# Mutating a nanobody against a bacterial DUF6883 domain-containing protein

The surface that the nanobody covered on this bacterial DUF6883 domain-containing protein was a mosaic of charged and aromatic side chains. A helix supplied acids, a lysine and a tyrosine, nearby strands added basic residues, and loops presented further aromatic rings.

Target sequence: MKLPNAEQLVVGREKIEDYLLNPTHRYGASKAHCFGQFGFRAEHWELLAQSLREHGQLHEVTKVKQSVFGPRYEVDGTLPAPDGRTPRVRTVWQHDRGQQLAPRLVTAYPLEEVEP

Starting nanobody (VHH): QVQLVESGGGLVQPGGSLRLSCAASGSDFSFNVMGWYRQAPGKQRELVAHINDGGTTNYADSVKGRFTISRDNAKNTVYLQMNSLKPEDTAVYYCNEYPFIDGYDDDDDVRKNGSWGQGTQVTVSS

Here is the predicted structure of the unmutated complex.
């Protein structure tokens, strides 16, 4: 099973710059450290955003969780990185109830500890 | 650190209206689920309404059609418009912030991992 409307997945600039690549974010700092070690940089936020959209398009859904806001999907698979590595990453997507839009990115993180 | 400050509570007659406000300080308001909970004396804290970072809302059955939750991300503020108030709505109302970014949506996770305001008293009495 693939994400619904996967060709239209939403990854917002603010999600990348202010959370996933923000080393001072309360919940995102460890994620920013990991993605940074793979070569992703906030000044080139578009690269991580496109990589995460492609990750959601390429890989199959591994978990569906129902929430009061609509279904939440987990997608596990490899994410090619700028430094040449292909870490396994989980992306998490929310498809809000009553929306006709594709799922939007909630979070993403490597599934294994990152080695320098 | 996130701080939440509620205001707008008070004494009102049955059938009346109140608007609660919750001002948040901190850098991550836009990515969080914001909510209102209430606690009457001798009862457990219960959900009233919450709204996610995408604007989708959820309400307790007891308040549907009477209460409206909304958020203003430019002002870092969440609101609860309460209409057609009943004596059973009497409680301390708490604002809550829950980091939707990390996928927490369990009430136990909200109690353990979320931030809470100090509460504002709403009393509905004839």
């Amino acid at each position: 099973m693939k994400l619904p409307n996967a060709e239209q997945l939403v990854v917002g600039r603010e999600k990348i710059e202010d959370y996933l690549l923000n080393p001072t974010h309360r919940y995102g700092a460890s994620k920013a450290h990991c993605f940074g070690q793979f070569g992703f940089r906030a000044e080139h936020w578009e690269l991580l955003a496109q990589s995460l959209r492609e990750h959601g398009q390429l890989h199959e859904v591994t978990k569906v969780k129902q929430s009061v806001f609509g279904p939440r999907y987990e997608v596990d698979g490899t994410l090619p990185a700028p430094d040449g590595r292909t870490p396994r990453v989980r992306t998490v997507w929310q498809h809000d109830r009553g929306q006709q839009l594709a799922p939007r990115l909630v979070t993403a993180y490597p599934l294994e500890e990152v080695e320098p | 650190q996130v701080q939440l400050v509620e205001s707008g509570g008070g004494l009102v007659q049955p059938g009346g209206s109140l608007r609660l406000s919750c001002a948040a300080s901190g850098s991550d308001f836009s990515f969080n689920v914001m909510g209102w909970y209430r606690q009457a004396p001798g009862k457990q804290r219960e959900l009233v309404a919450h709204i996610n970072d995408g604007g989708t809302t959820n309400y307790a059955d007891s308040v549907k059609g009477r209460f409206t939750i909304s958020r203003d991300n430019a002002k870092n503020t969440v609101y609860l418009q309460m209409n057609s108030l009943k004596p059973e709505d009497t409680a301390v109302y708490y604002c809550n912030e829950y980091p939707f970014i990390d996928g927490y949506d369990d009430d136990d996770d909200v109690r353990k991992n979320g931030s809470w305001g100090q509460g504002t008293q709403v009393t509905v009495s004839s």

All structures and binding outcomes described here were computed, and none was measured. Residues are numbered sequentially along each chain, without an antibody numbering scheme.

At the start, binder F31 in CDR1 lay against the target helix at E14, K15, D18 and Y19. CDR2 met target F69, D96 and R104, while CDR3 reached target Y19, Y27 and several strand residues. Each round mutated the best design so far, called the parent.

## Round 1: F100Y

With F100Y in place, the binder was predicted to match the parent. In CDR3, F100 had rested against target F69, R72, Q94 and V106. Tyrosine, which adds a hydroxyl to the ring, made a hydrogen bond to Q94 but gave up the packing on R72. Gain and loss may have cancelled, and F100 was kept.

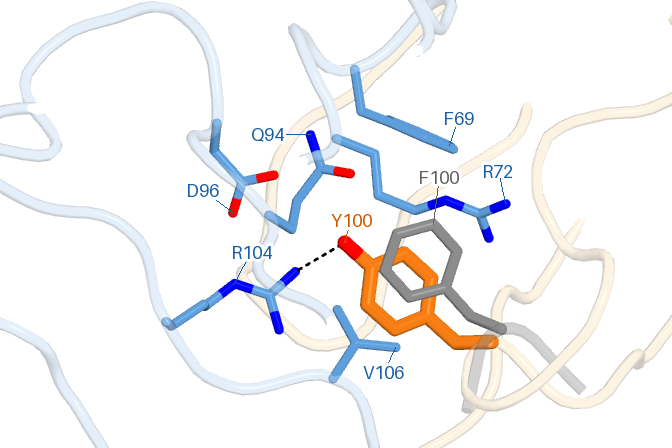
F100Y near target F69, R72, Q94 and V106, with the old side chain in gray, the new one in orange and target residues in blue. Dashes in these pictures mark polar contacts in a single prediction; some don't hold up in repeat predictions, and the text doesn't count them.

## Round 2: D53R

Per the model, binding moved downward after D53R. In CDR2, D53 had formed salt bridges with target K15 and R104. Arginine found a new partner in target E14, but placed its positive charge close to both basic residues. Binder P99 and F100 also lost packing contacts. This part of the target appeared to prefer an acid, and D53 stayed.

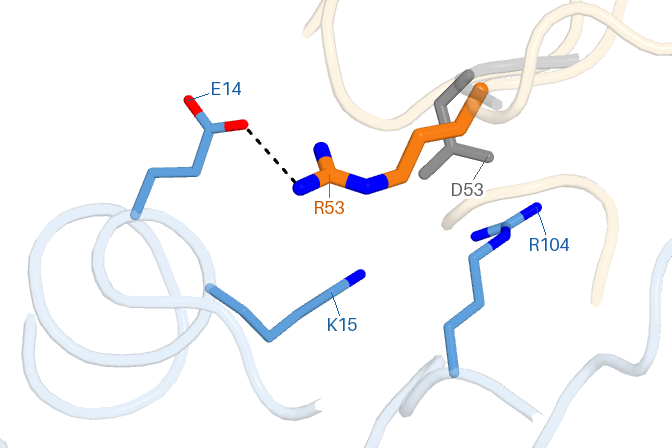
D53R beside target E14, K15 and R104.

## Round 3: S30R

Bearing S30R, the binder was predicted to bind the target more strongly than the parent did. In CDR1, S30 had made no lasting contact. Arginine lay against target E14 and formed salt bridges with E14 and D18, which sit about one helical turn apart. Its length and positive charge probably let it use an acidic patch beyond the reach of serine. This variant became the parent.

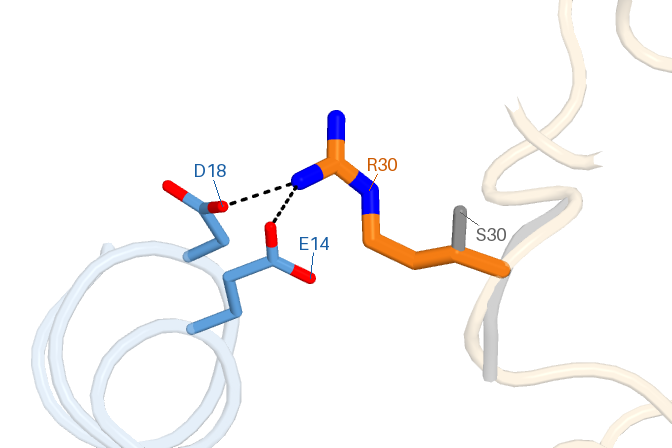
S30R beside target E14 and D18.

## Round 4: G54Q

Our calculations indicated that G54Q disfavored complex formation. In CDR2, G54 had only grazed target D96 and R104. Glutamine packed against R104, but neighboring binder D53 lost its salt bridge to target K15. The added side chain may have disturbed its neighbor without offering enough in return, and the mutation was dropped.

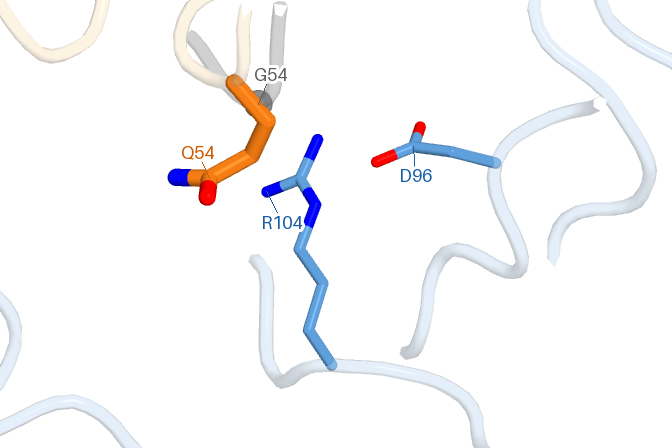
G54Q beside target D96 and R104.

## Round 5: T56H+T57Q+E97D+Y104E

The computed effect of T56H+T57Q+E97D+Y104E on binding was unfavorable. In CDR2, H56 kept the threonine's packing on target F69, D96 and R97 and added a hydrogen bond to the R97 backbone, while Q57 lost the backbone hydrogen bond that T57 had made to R97. In CDR3, D97 remained largely out of contact, and E104 gained a backbone hydrogen bond to target R72, which the tyrosine had only brushed.

Elsewhere, binder D28 let go of target H25, and binder F100 of target R72. No single mutation could be blamed, and none was kept.

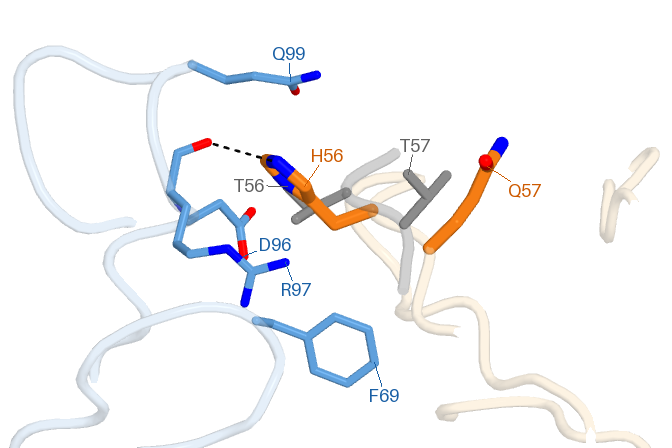
T56H+T57Q near target F69, D96, R97 and Q99.

## Round 6: R30Y

What R30Y did to predicted binding was reduce it. The arginine's salt bridges to target E14 and D18 disappeared, and tyrosine found no stable contact. New interactions of binder D28 with target R26 and binder I101 with target T107 did not make up the difference. Since both serine and tyrosine trailed arginine, charge and reach seemed to matter more here than bulk. R30 stayed.

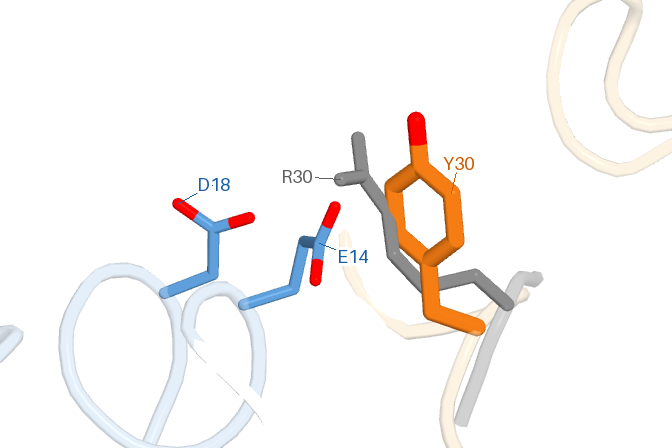
R30Y beside target E14 and D18.

## Round 7: D53N+G54D+I101D+D105Q

With D53N+G54D+I101D+D105Q in place, the binder was predicted to underperform the parent by a wide margin. In the parent, D53 had paired with target K15 and R104, CDR3 residue I101 had packed against target Y19 and Y27, and binder G54 and D105 had made only glancing contacts.

The variant could not be placed reliably on the target, so its contacts were unknown. Removing a paired acid and putting a charge against aromatic rings were both plausible costs, but this round could not separate them. The parent was retained.

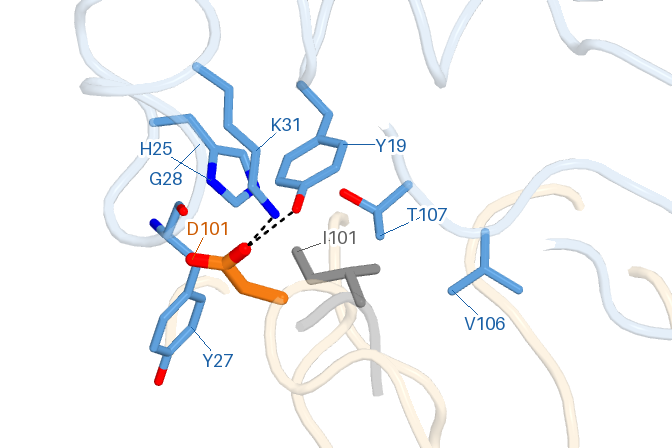
I101D among target residues including Y19, H25, Y27 and K31.

## Round 8: N52V+T57W+I101E+Y104K

After N52V+T57W+I101E+Y104K, modelled binding fell far below that of the parent. In CDR2, N52 had packed against target F69 and hydrogen-bonded to target D96, and T57 had made its backbone hydrogen bond to target R97. Binder I101 had lain against the two target tyrosines, whereas binder Y104 had hardly been engaged.

Again, no dependable bound structure emerged. A valine side chain cannot hydrogen-bond, and glutamate is a poor substitute for a hydrophobic residue, so either might have contributed. All four mutations were discarded.

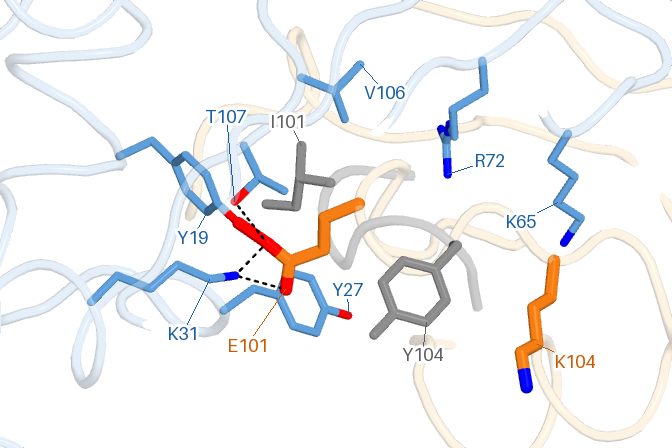
I101E+Y104K near target Y19, Y27, K65 and R72.

## Round 9: G54E

Bearing G54E, the binder was predicted to bind with about the same strength as the parent. Like glutamine before it, glutamate turned a light touch on target R104 into packing and cost binder D53 its salt bridge to target K15. Its negative charge in these basic surroundings may have offset the loss, although it formed no salt bridge of its own. G54 was kept.

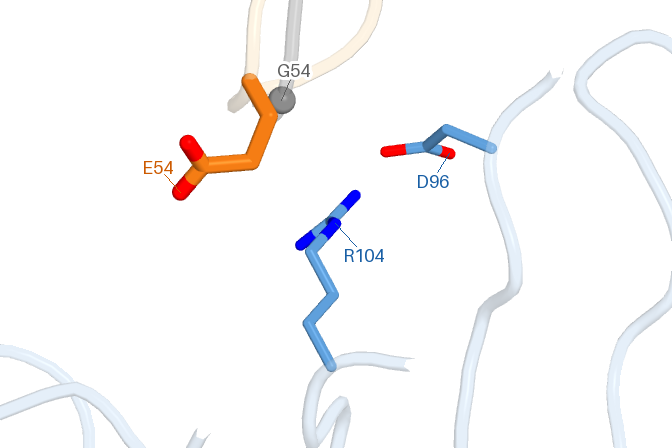
G54E beside target D96 and R104.

## Round 10: D102I

Our calculations indicated that D102I favored complex formation. In the parent, this CDR3 aspartate had only skimmed target T107. Isoleucine settled against target Y27, and the variant came out ahead even though binder R30 lost its salt bridge to target E14. Replacing a little-used charge with a hydrophobic side chain beside an aromatic ring was the likely benefit. D102I joined S30R in the parent.

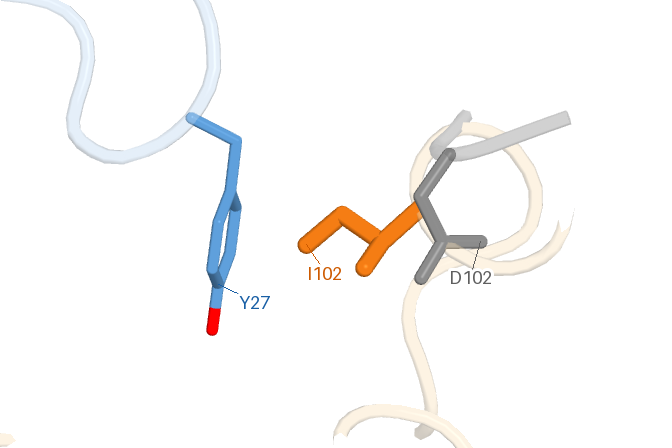
D102I beside target Y27.

## Round 11: N52K

The predicted effect of N52K on binding was strongly unfavorable. Asparagine had combined packing on target F69 with a hydrogen bond to target D96, and with lysine the model found no convincing way to dock the binder. A lysine near an aspartate can look attractive, but this one may have been too long for the space or repelled by target R104. N52 stayed.

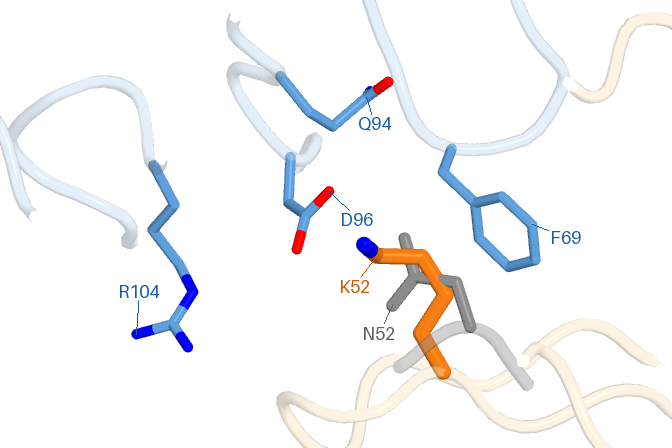
N52K near target F69, Q94, D96 and R104.

## Round 12: N58D+I101V+D108S+R111L

What N58D+I101V+D108S+R111L did to computed binding was improve it. In CDR2, D58 loosened the contact that asparagine had made with target V68. In CDR3, V101 packed against both target Y19 and Y27, where the parent's isoleucine had by then touched only Y19. Binder positions 108 and 111 had no persistent contact before or after.

Elsewhere, binder R30 regained its salt bridge to target E14, binder T56 hydrogen-bonded to target D96, and binder F100 gained packing on target Y19. Binder F31 drew away from target D18 and Y19, and T56 from target R97. The benefit could not be assigned to any one mutation, and all four passed into the parent.

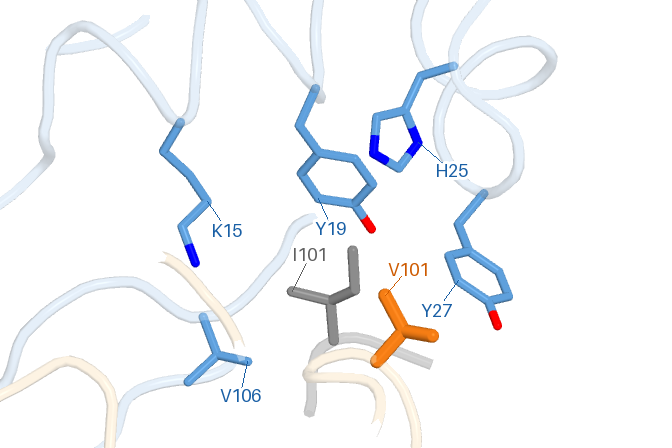
I101V near target K15, Y19, H25, Y27 and V106.

## Round 13: D53N

With D53N in place, the binder was predicted to fall far short of the parent. The salt bridge from D53 to target R104 became a hydrogen bond, and the binder shifted on the target. Binder F100 lost target Y19 and H25, while binder R30 and F31 gained packing on target D18. Because asparagine is nearly the same shape as aspartate, the result pointed to the negative charge as the important feature, in line with D53R. The mutation was dropped.

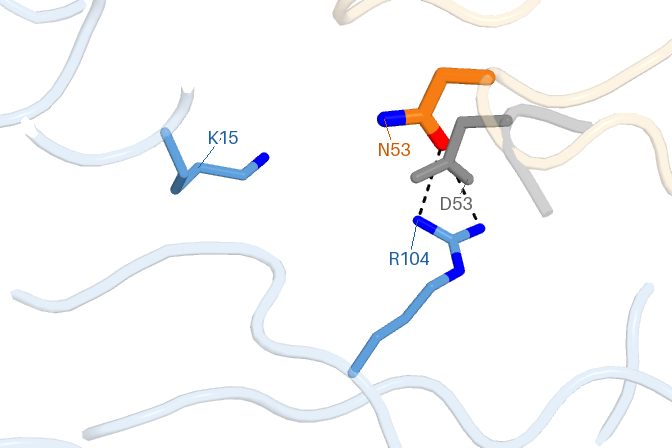
D53N beside target K15 and R104.

## Round 14: F31H

Per the model, F31H moved binding downward from the parent. Histidine preserved the packing on target E14 and K15 and added a hydrogen bond to the K15 backbone, and binder D53 recovered its bridge to K15. However, binder D28 came close to the like-charged target D18, and contacts from binder R30, T56 and F100 to target E14, D96 and Y19, respectively, were lost. The smaller, more polar ring seemed to unsettle the wider interface, and F31 was kept.

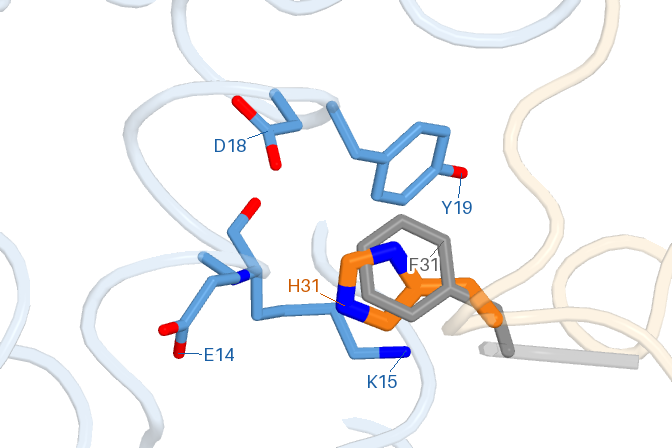
F31H near target E14, K15, D18 and Y19.

## Round 15: R30H+N52H+F100L+V101T

Bearing R30H+N52H+F100L+V101T, the binder was expected to bind far less strongly than the parent. All four positions had been engaged: R30 with target E14 and D18, N52 with target F69 and D96, F100 with target Y19 and H25, and V101 with target Y19 and Y27. The variant's placement was too uncertain to read new contacts. Weakening all three CDRs together was a plausible cause, with each mutation's share unknown. The parent stood.

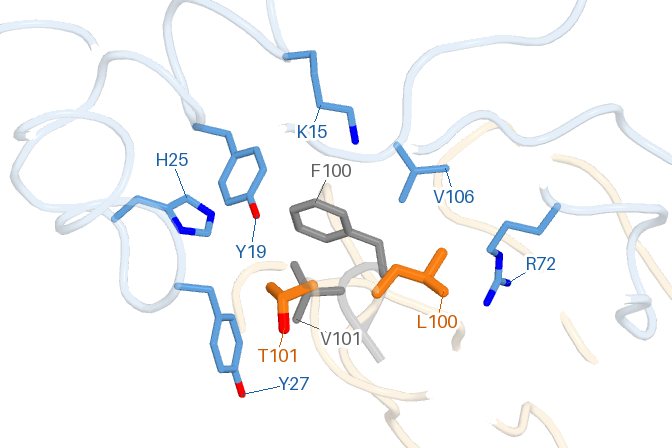
F100L+V101T among target residues including Y19, H25 and Y27.

## Round 16: P99V

Our calculations indicated that P99V strongly disfavored complex formation. Valine still packed against target Y27, as this CDR3 proline had, but the binder changed position. Binder F100 left target Y19 and H25, and binder V101 left Y19, while CDR1 gained packing on target D18 and Y19. Proline restricts the backbone, so it may have held the following residues in place for packing. P99 was retained.

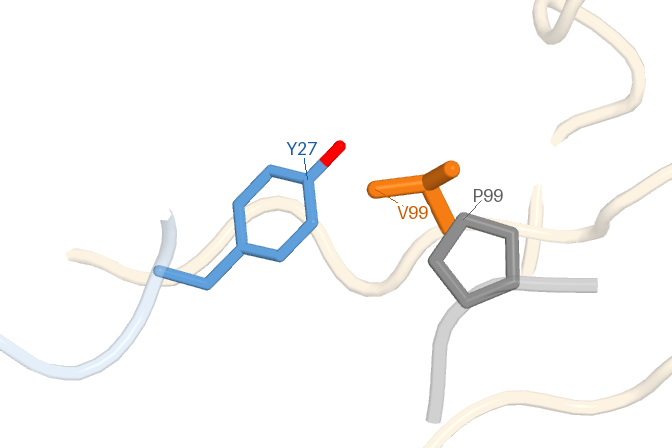
P99V beside target Y27.

## The resulting design

The best design was the parent established in round 12, carrying S30R+N58D+I101V+D102I+D108S+R111L. It was predicted to bind far better than the starting nanobody, and its interface was modelled with confidence.

Final sequence: QVQLVESGGGLVQPGGSLRLSCAASGSDFRFNVMGWYRQAPGKQRELVAHINDGGTTDYADSVKGRFTISRDNAKNTVYLQMNSLKPEDTAVYYCNEYPFVIGYDDDSDVLKNGSWGQGTQVTVSS

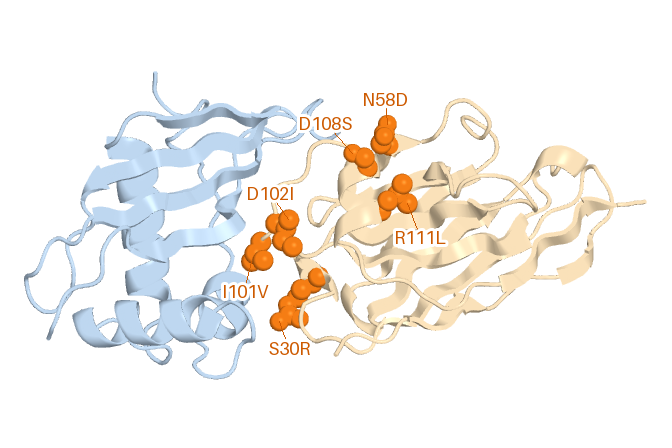
The whole final complex, with the target in pale blue, the binder in pale orange and side chains that differ from the start as orange spheres.

## What this target wants from a binder

The predictions favored complementary charges at two binder positions: an arginine at 30 to reach target E14 and D18, and an aspartate at 53 to pair with target R104. They also favored a compact asparagine at binder position 52, against target F69 and D96, and phenylalanine over histidine at 31, against the target helix. Binder V33, H50, T56 and Y104 completed the packing around target F69, though none was mutated alone.

Around target Y19, H25 and Y27, the predictions favored a hydrophobic CDR3, with proline at 99, an aromatic ring at 100, and aliphatic side chains such as valine at 101 and isoleucine at 102. Tyrosine at 100 and glutamate at 54 were tolerated without gain.

On the binder, the predictions argued against neutralizing or reversing the charge at 53, placing lysine at 52 or glutamine at 54, and exchanging P99 for valine. Acidic or polar residues at 101 also looked risky, although they appeared only alongside other mutations. An added hydrogen bond was not enough to improve predicted binding in variants such as F100Y and F31H, where existing contacts were lost in exchange.